The target was an acylphosphatase from Gammaproteobacteria.

Target sequence: MKKIQVKVNGKVQGVWFRQSTKQVAQELGIVGYAHNLPDSSVDVVAIGEEESIRQLIHFLEKGPELALVTGITISDYHGAGFTSFTTD

Starting nanobody, numbered sequentially along the chain: QVQLQESGGGLVQAGGSLRLSCAASGNTKGIIISGWYRQAPGKEREFVAGIFRNGGTGYADSVKGRFTISRDNAKNTVYLQMNSLKPEDTAVYYCAVISLVRTPTRRLLSYWGQGTQVTVSS

Modelled complex:
């Protein structure tokens, strides 16, 4: 299991971006969340199999299909676990 | 491979209606998200409306209440009903999908149509 946190920058705070991230995560068997941050970015926490996490990262980087993503920042996640993938 | 073909664009007066169609062919079984995007001259491409495999929908604020996305699974076709059209809706409209495939490993792939022109005159 791989645990990451991703800060997604761009025109990304629309409900469609977070709901699309949730849909992709659910299809990949990933748990965590996608939440809007006060600075107009989105905080994505994802826990799952390494292959699934790679595909989620690829999805988040591509952005143009769903939103205007200008960049992402990835770090290790050290917090509590999850039973599902949620959005705010 | 998925191929997408948009149709239904054209010239319409403000306040009018159009229905766009996006027919998908090829390996469509893996499609998990379908959507409409548009690009006006000199502007960035923007999201218009989308529909998930499970039927959930979403809309850009600028079109909410005026546009409706729907899907006919038997025809592998997604529709965009555009009502109360404004000159600001003038753009090339693109259909796009995201597919999850497992050949040879699990991958997310995106596919885009060629676009259809919508022109709304005042």
């Amino acid at each position: 299991m791989k645990k990451i946190q991703v800060k997604v920058n761009g025109k990304v705070q629309g409900v469609w971006f977070r709901q699309s991230t949730k849909q992709v995560a659910q299809e990949l068997g990933i748990v965590g969340y996608a939440h809007n941050l006060p600075d107009s970015s989105v905080d994505v926490v994802a826990i799952g199999e390494e292959e699934s996490i790679r595909q989620l990262i690829h999805f988040l980087e591509k952005g143009p299909e769903l939103a205007l993503v200008t960049g992402i920042t990835i770090s290790d996640y050290h917090g509590a676990g999850f039973t599902s993938f949620t959005t705010d | 491979q998925v191929q997408l073909q948009e149709s239904g664009g054209g010239l319409v007066q403000a306040g009018g209606s159009l229905r766009l169609s996006c027919a998908a062919s090829g390996n469509t079984k893996g499609i998990i998200i379908s959507g409409w995007y548009r690009q006006a001259p000199g502007k960035e491409r923007e999201f218009v409306a989308g529909i998930f495999r499970n039927g959930g929908t979403g809309y850009a604020d600028s079109v909410k209440g005026r546009f409706t996305i729907s899907r006919d699974n038997a025809k592998n076709t997604v529709y965009l009903q555009m009502n109360s059209l404004k000159p600001e809706d003038t753009a090339v409209y693109y259909c796009a999908v995201i597919s999850l495939v497992r050949t040879p490993t699990r991958r997310l792939l995106s596919y885009w149509g060629q676009g259809t022109q919508v022109t709304v005159s005042s």

All structures and binding effects described here were predicted by computation, not measured.

## Round 1: R53T/L100E

The starting design was the first template, and only an improvement displaced a template. R53T/L100E replaced binder Arg53, which formed a salt bridge with target Glu27, and Leu100, which rested against it. The pair appeared highly detrimental to predicted binding. No reliable complex emerged, perhaps because a positive charge was removed and a negative one added beside that glutamate.

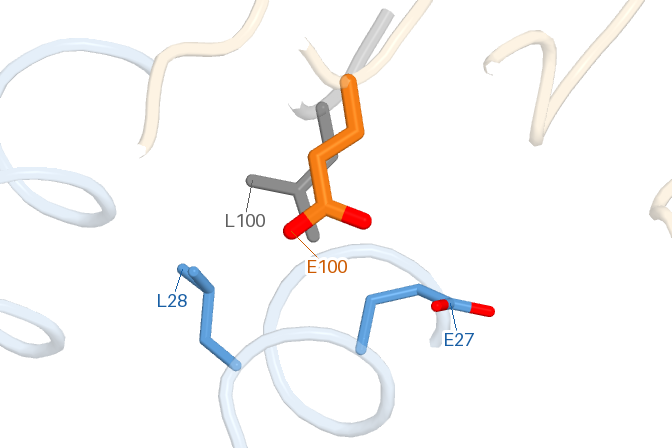
L100E near target Glu27 and Leu28, with the old side chain gray, the new one orange and target residues blue. These views use one predicted model apiece and draw its polar contacts as dashes; the text follows the consensus of the predictions, so the two can differ.

## Round 2: F52H/R53K

In CDR2, Phe52 lay against the target's helical Trp16, Gln19, Ser20 and Gln23, while Arg53 paired with target Glu27. The predicted verdict on F52H/R53K was an improved binder, which became the template. Lys53 kept the salt bridge, and His52 kept the packing while adding a hydrogen bond to target Ser20. That bond may have helped, as may a new one from binder Arg102 to the Glu27 backbone.

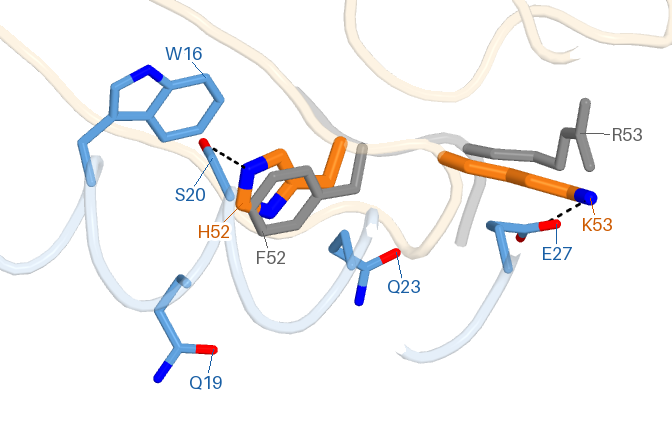
F52H/R53K with target Trp16, Gln19, Ser20, Gln23 and Glu27.

## Round 3: H52L/R107E

Binder His52 bonded to target Ser20, and Arg107 in CDR3 touched target Gln55. With H52L/R107E, the binder was predicted to bind about as before, and the template stood. Leu52 lost the hydrogen bond but covered the same four residues, and Glu107 still met Gln55. New contacts, including binder Ile33 against target Phe59, may have compensated.

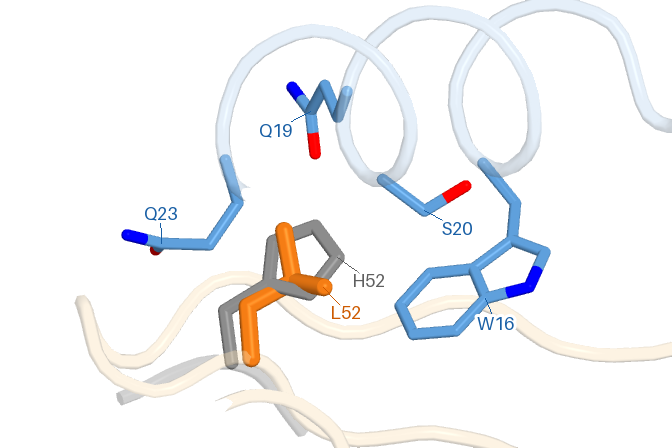
H52L with target Trp16, Gln19, Ser20 and Gln23.

## Round 4: R102Y/R106I

In CDR3, Arg102 held target Glu27 by a salt bridge and a bond to its backbone, while Arg106 hydrogen-bonded to target Leu28 and Ser52. R102Y/R106I appeared severely detrimental to modelled binding. The variant could not be placed reliably. Losing the charge opposite Glu27 was a plausible cause, although the substitutions were not separated.

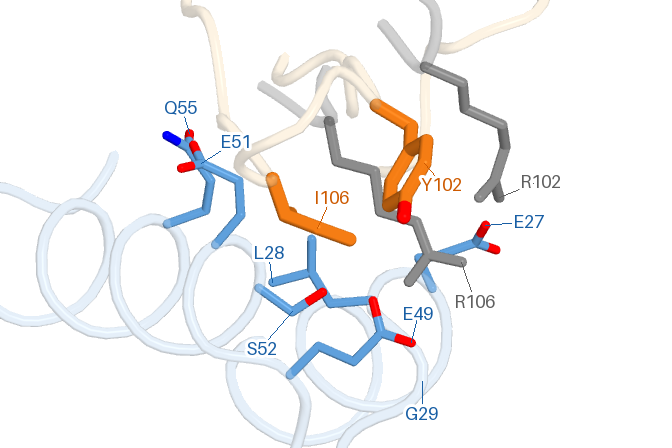
R102Y/R106I laid onto the template's pose, near target Glu27, Leu28, Glu51 and Ser52.

## Round 5: R102K/R107L

R102K/R107L changed the binder arginines that met target Glu27 and Gln55. The computed verdict was an impaired binder. Lys102 made no lasting contact, and Leu107 only grazed Gln55. Positive charge alone seemed insufficient at 102, where arginine offered greater reach and more hydrogen-bond donors.

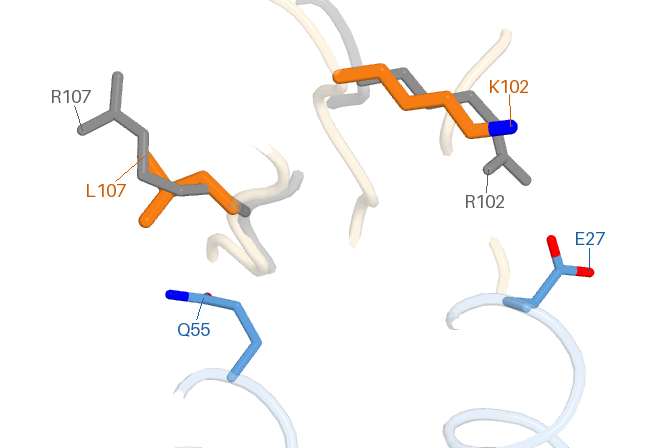
R102K/R107L with target Glu27 and Gln55.

## Round 6: H52N/L108T

Binder His52 spanned the target patch from Trp16 to Gln23, and Leu108 in CDR3 leaned on target Gln55. Carrying H52N/L108T, the binder was expected to bind far less readily. Asn52 reached only Gln23, while Thr108 kept a backbone hydrogen bond to Gln55 without the packing. These smaller, polar side chains probably buried too little surface.

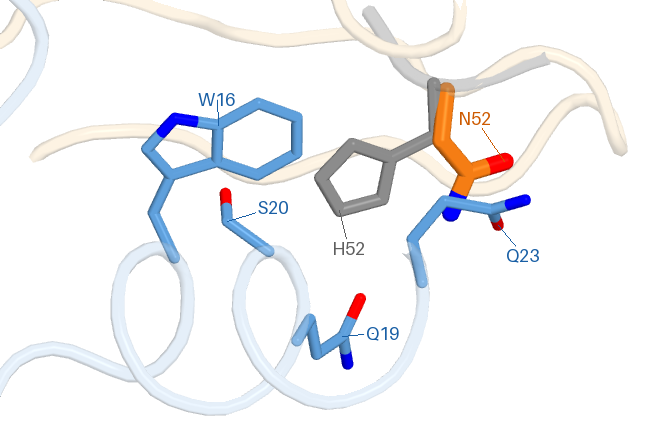
H52N with target Trp16, Gln19, Ser20 and Gln23.

## Round 7: N54V/R106F

Binder Asn54 skimmed target Gln23, and Arg106 engaged target Leu28 and Ser52. N54V/R106F appeared strongly detrimental to predicted binding. No dependable arrangement was found. A bulky nonpolar group may have suited the largely polar surroundings of 106 poorly, though Val54 could also have contributed.

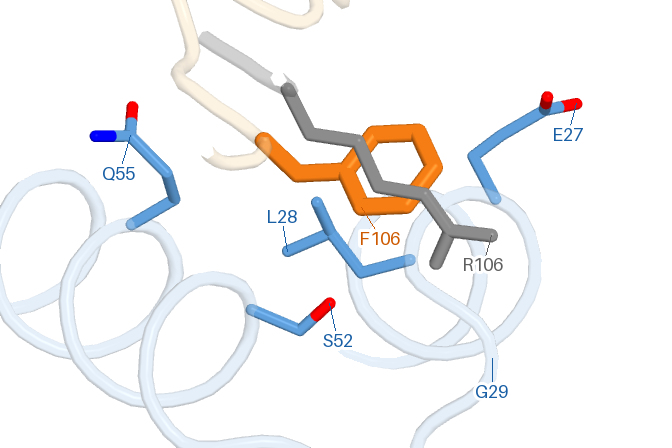
R106F laid onto the template's pose, near target Glu27, Leu28, Ser52 and Gln55.

## Round 8: G58D/T105V

Binder Gly58 and Thr105 made only glancing contact with target Trp16 and Glu51, respectively. For G58D/T105V, the predicted verdict was a greatly impaired binder. Its placement was uncertain, and those sparse contacts did not explain the loss.

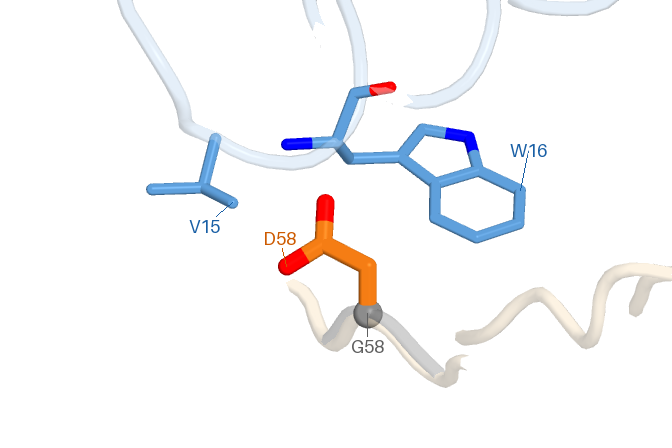
G58D near target Val15 and Trp16.

## Round 9: I51W/R102N

Binder Ile51 scarcely reached target Trp16, whereas Arg102 gripped target Glu27. With I51W/R102N, the binder was modelled as binding less readily. Trp51 remained peripheral, and Asn102 found no steady partner, again suggesting that the arginine mattered.

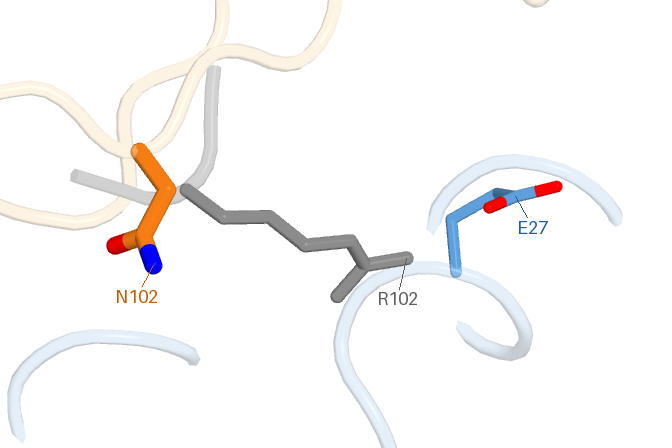
R102N near target Glu27.

## Round 10: H52L/R106P

H52L/R106P replaced the binder histidine bonded to target Ser20 and the arginine bonded to target Leu28 and Ser52. The pair appeared beneficial to predicted binding and was carried forward. Leu52 preserved the packing, Pro106 settled against target Leu28, Glu51 and Ser52, and binder Asn54 engaged target Gln23. Since H52L had brought no gain alongside R107E, proline may have helped by restraining CDR3, but it was never tested alone.

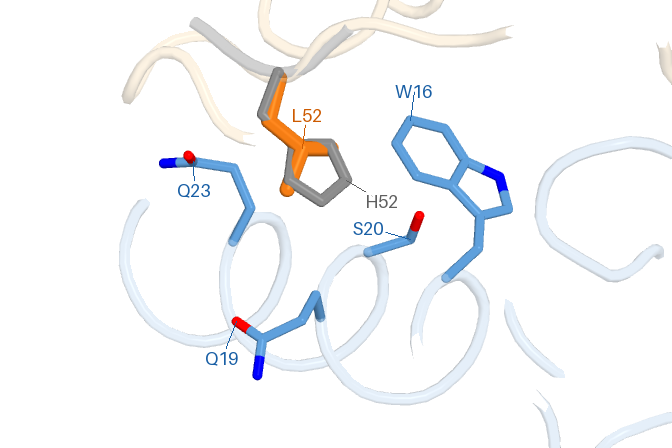
H52L beside target Trp16, Gln19, Ser20 and Gln23.

## Round 11: I33T/L100Y

Ile33 in CDR1 lay among target Trp16, Ser20 and Phe59, and binder Leu100 touched target Glu27. The modelled verdict on I33T/L100Y was a much poorer binder. No trustworthy complex resulted. Threonine may have been too polar for the aromatic neighbours, or tyrosine too bulky at 100.

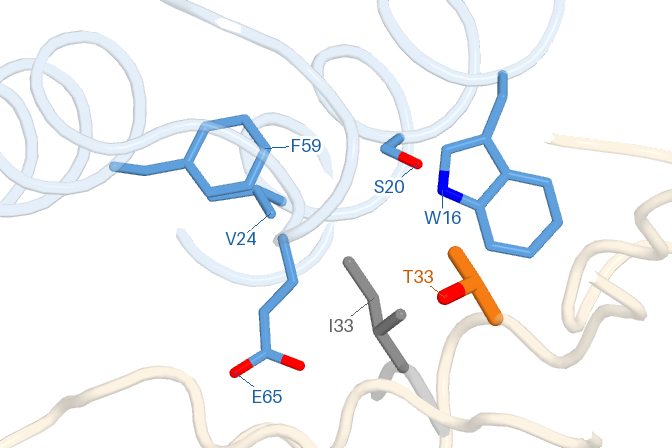
I33T with target Trp16, Ser20, Val24, Phe59 and Glu65.

## Round 12: L52G/P106L

Binder Leu52 covered the target's Trp16 patch, while Pro106 met target Leu28, Glu51 and Ser52. Bearing L52G/P106L, the binder was predicted to bind less readily. Gly52 only brushed Trp16 and Gln23. New backbone hydrogen bonds from Leu106 to target Glu51 and Gln55 apparently could not offset lost packing or added flexibility.

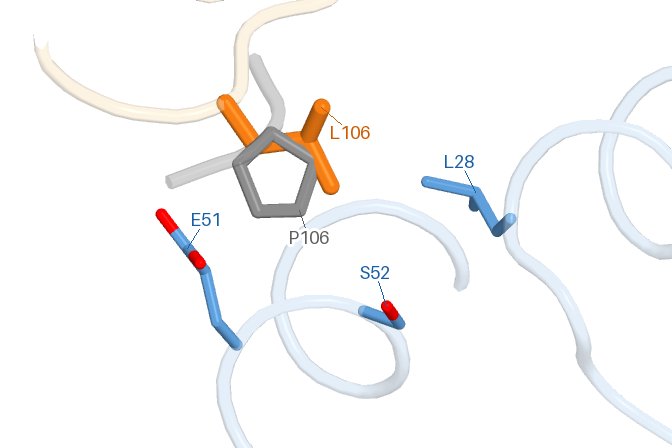
P106L with target Leu28, Glu51 and Ser52.

## Round 13: K53N/I98L

Binder Lys53 formed a salt bridge with target Glu27, and Ile98 in CDR3 rested on target Phe59. K53N/I98L appeared beneficial to computed binding and entered the template. Leu98 still met Phe59, while Asn53 hydrogen-bonded to target Gln23 and Glu27, and binder Arg102 regained a salt bridge to Glu27. This shared network may have helped, as could a better fit of leucine.

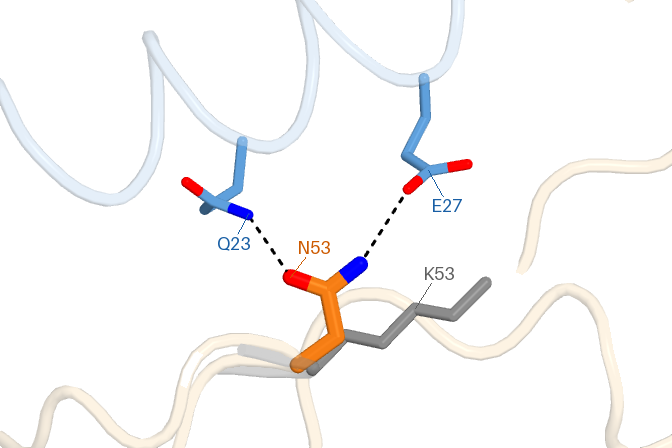
K53N with target Gln23 and Glu27.

## Round 14: I32L/P106K

Ile32 in CDR1 touched target Gln23, Val24 and Glu27, and binder Pro106 touched target Glu51 and Ser52. The predicted verdict on I32L/P106K was an impaired binder. Lys106 gained a salt bridge to target Glu49, but Leu32 left Gln23, and binder Asn53 and Asn54 each lost a hydrogen bond. Those losses probably outweighed the new charge pair.

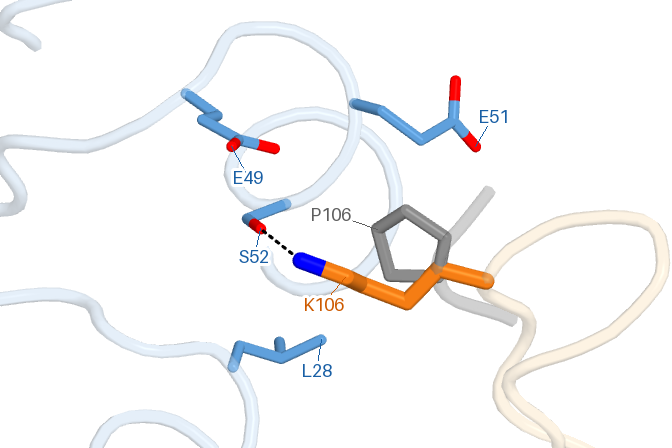
P106K with target Leu28, Glu49, Glu51 and Ser52.

## Round 15: L52F/R107N

Binder Leu52 occupied the target's Trp16 patch, and Arg107 now hardly reached target Gln55. With L52F/R107N, the binder was expected to bind much less readily. Both new residues kept the same partners, but binder Ile32 and Asn54 lost packing against target Gln23, and Ile33 against target Phe59. The larger ring may have shifted the neighbouring loops.

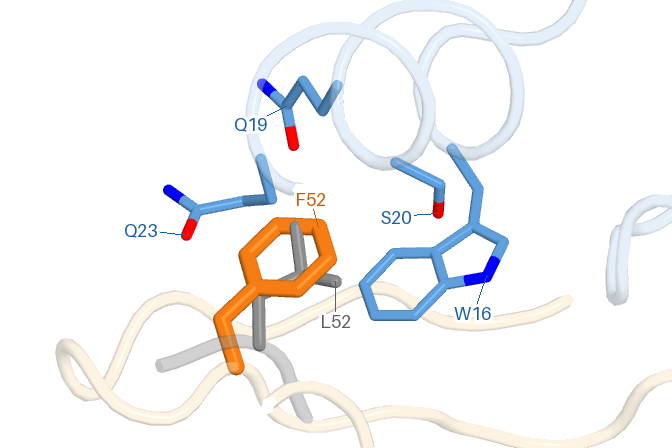
L52F with target Trp16, Gln19, Ser20 and Gln23.

## Round 16: I51Y/L108S

Binder Ile51 grazed target Trp16, while Leu108 lay against target Val24 and Gln55, bonding to the latter through its backbone. I51Y/L108S appeared highly detrimental to predicted binding. Tyr51 stayed marginal, and Ser108 retained only a faint contact with Gln55, making the missing leucine the likelier cause.

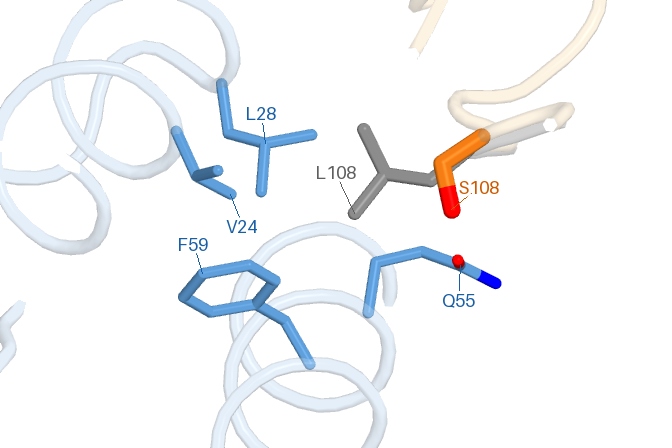
L108S with target Val24, Leu28, Gln55 and Phe59.

## Round 17: L52Q/T57F

In CDR2, Leu52 contacted target Trp16, Gln19, Ser20 and Gln23, while Thr57 skimmed Trp16. The computed verdict on L52Q/T57F was a severely impaired binder. Gln52 bonded to the Gln19 backbone but left Ser20, and Phe57 added little. One hydrogen bond may not have repaid the cost of burying an amide.

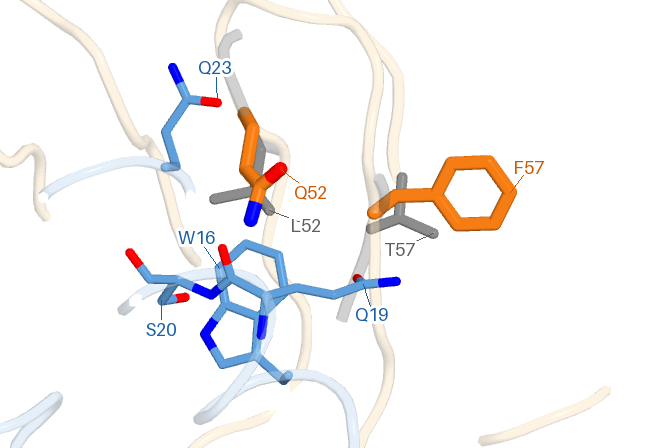
L52Q/T57F with target Trp16, Gln19, Ser20 and Gln23.

## Round 18: N54H/L108M

Binder Asn54 hydrogen-bonded to target Gln23, and Leu108 met target Val24 and Gln55. Given N54H/L108M, the binder was predicted to bind far less readily. His54 and Met108 kept those contacts, and methionine also reached target Phe59. Framework contacts shifted, but nothing clearly explained the decline.

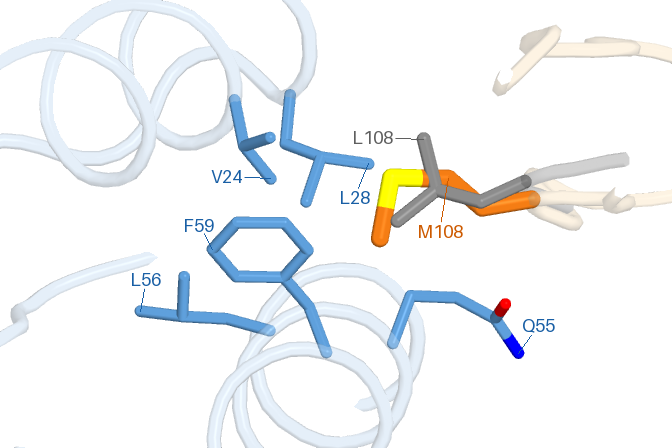
L108M with target Val24, Leu28, Gln55, Leu56 and Phe59.

## What the predictions favored

The best design came from round 13. It differed from the start by F52L/R53N/I98L/R106P and was predicted to bind far better.

Final sequence: QVQLQESGGGLVQAGGSLRLSCAASGNTKGIIISGWYRQAPGKEREFVAGILNNGGTGYADSVKGRFTISRDNAKNTVYLQMNSLKPEDTAVYYCAVLSLVRTPTPRLLSYWGQGTQVTVSS

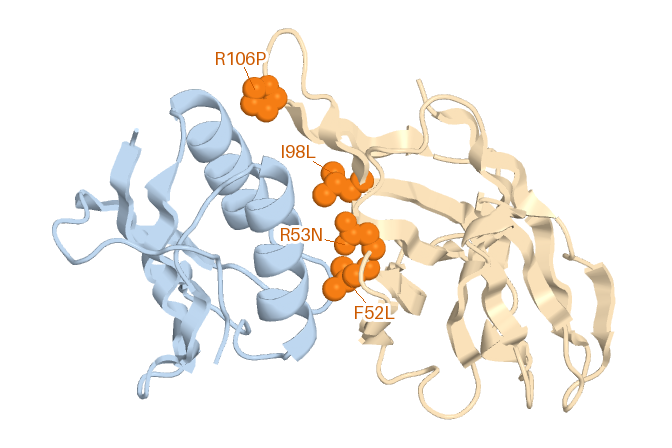
The final complex, with the target pale blue, the binder pale orange and side chains differing from the start as orange spheres.

The predictions favored medium-sized nonpolar side chains against the target's helices. Binder Leu52 and Ile33 covered target Trp16, Ile33 and Leu98 met target Phe59, and Ile32 and Leu108 met target Val24. Histidine also served at 52, and proline suited 106. Binder Asn53, Asn54 and Arg102 supplied polar partners for target Gln23 and Glu27, with Leu100 packed alongside. Framework Tyr37 and Phe47, never varied, contacted the target's Glu65 loop.

Because substitutions came in pairs, individual preferences remained inferences. The predictions argued against replacing Arg102 or Leu108, using glycine, an amide or phenylalanine at 52, putting bulky nonpolar groups at 106, or placing negative charge beside target Glu27.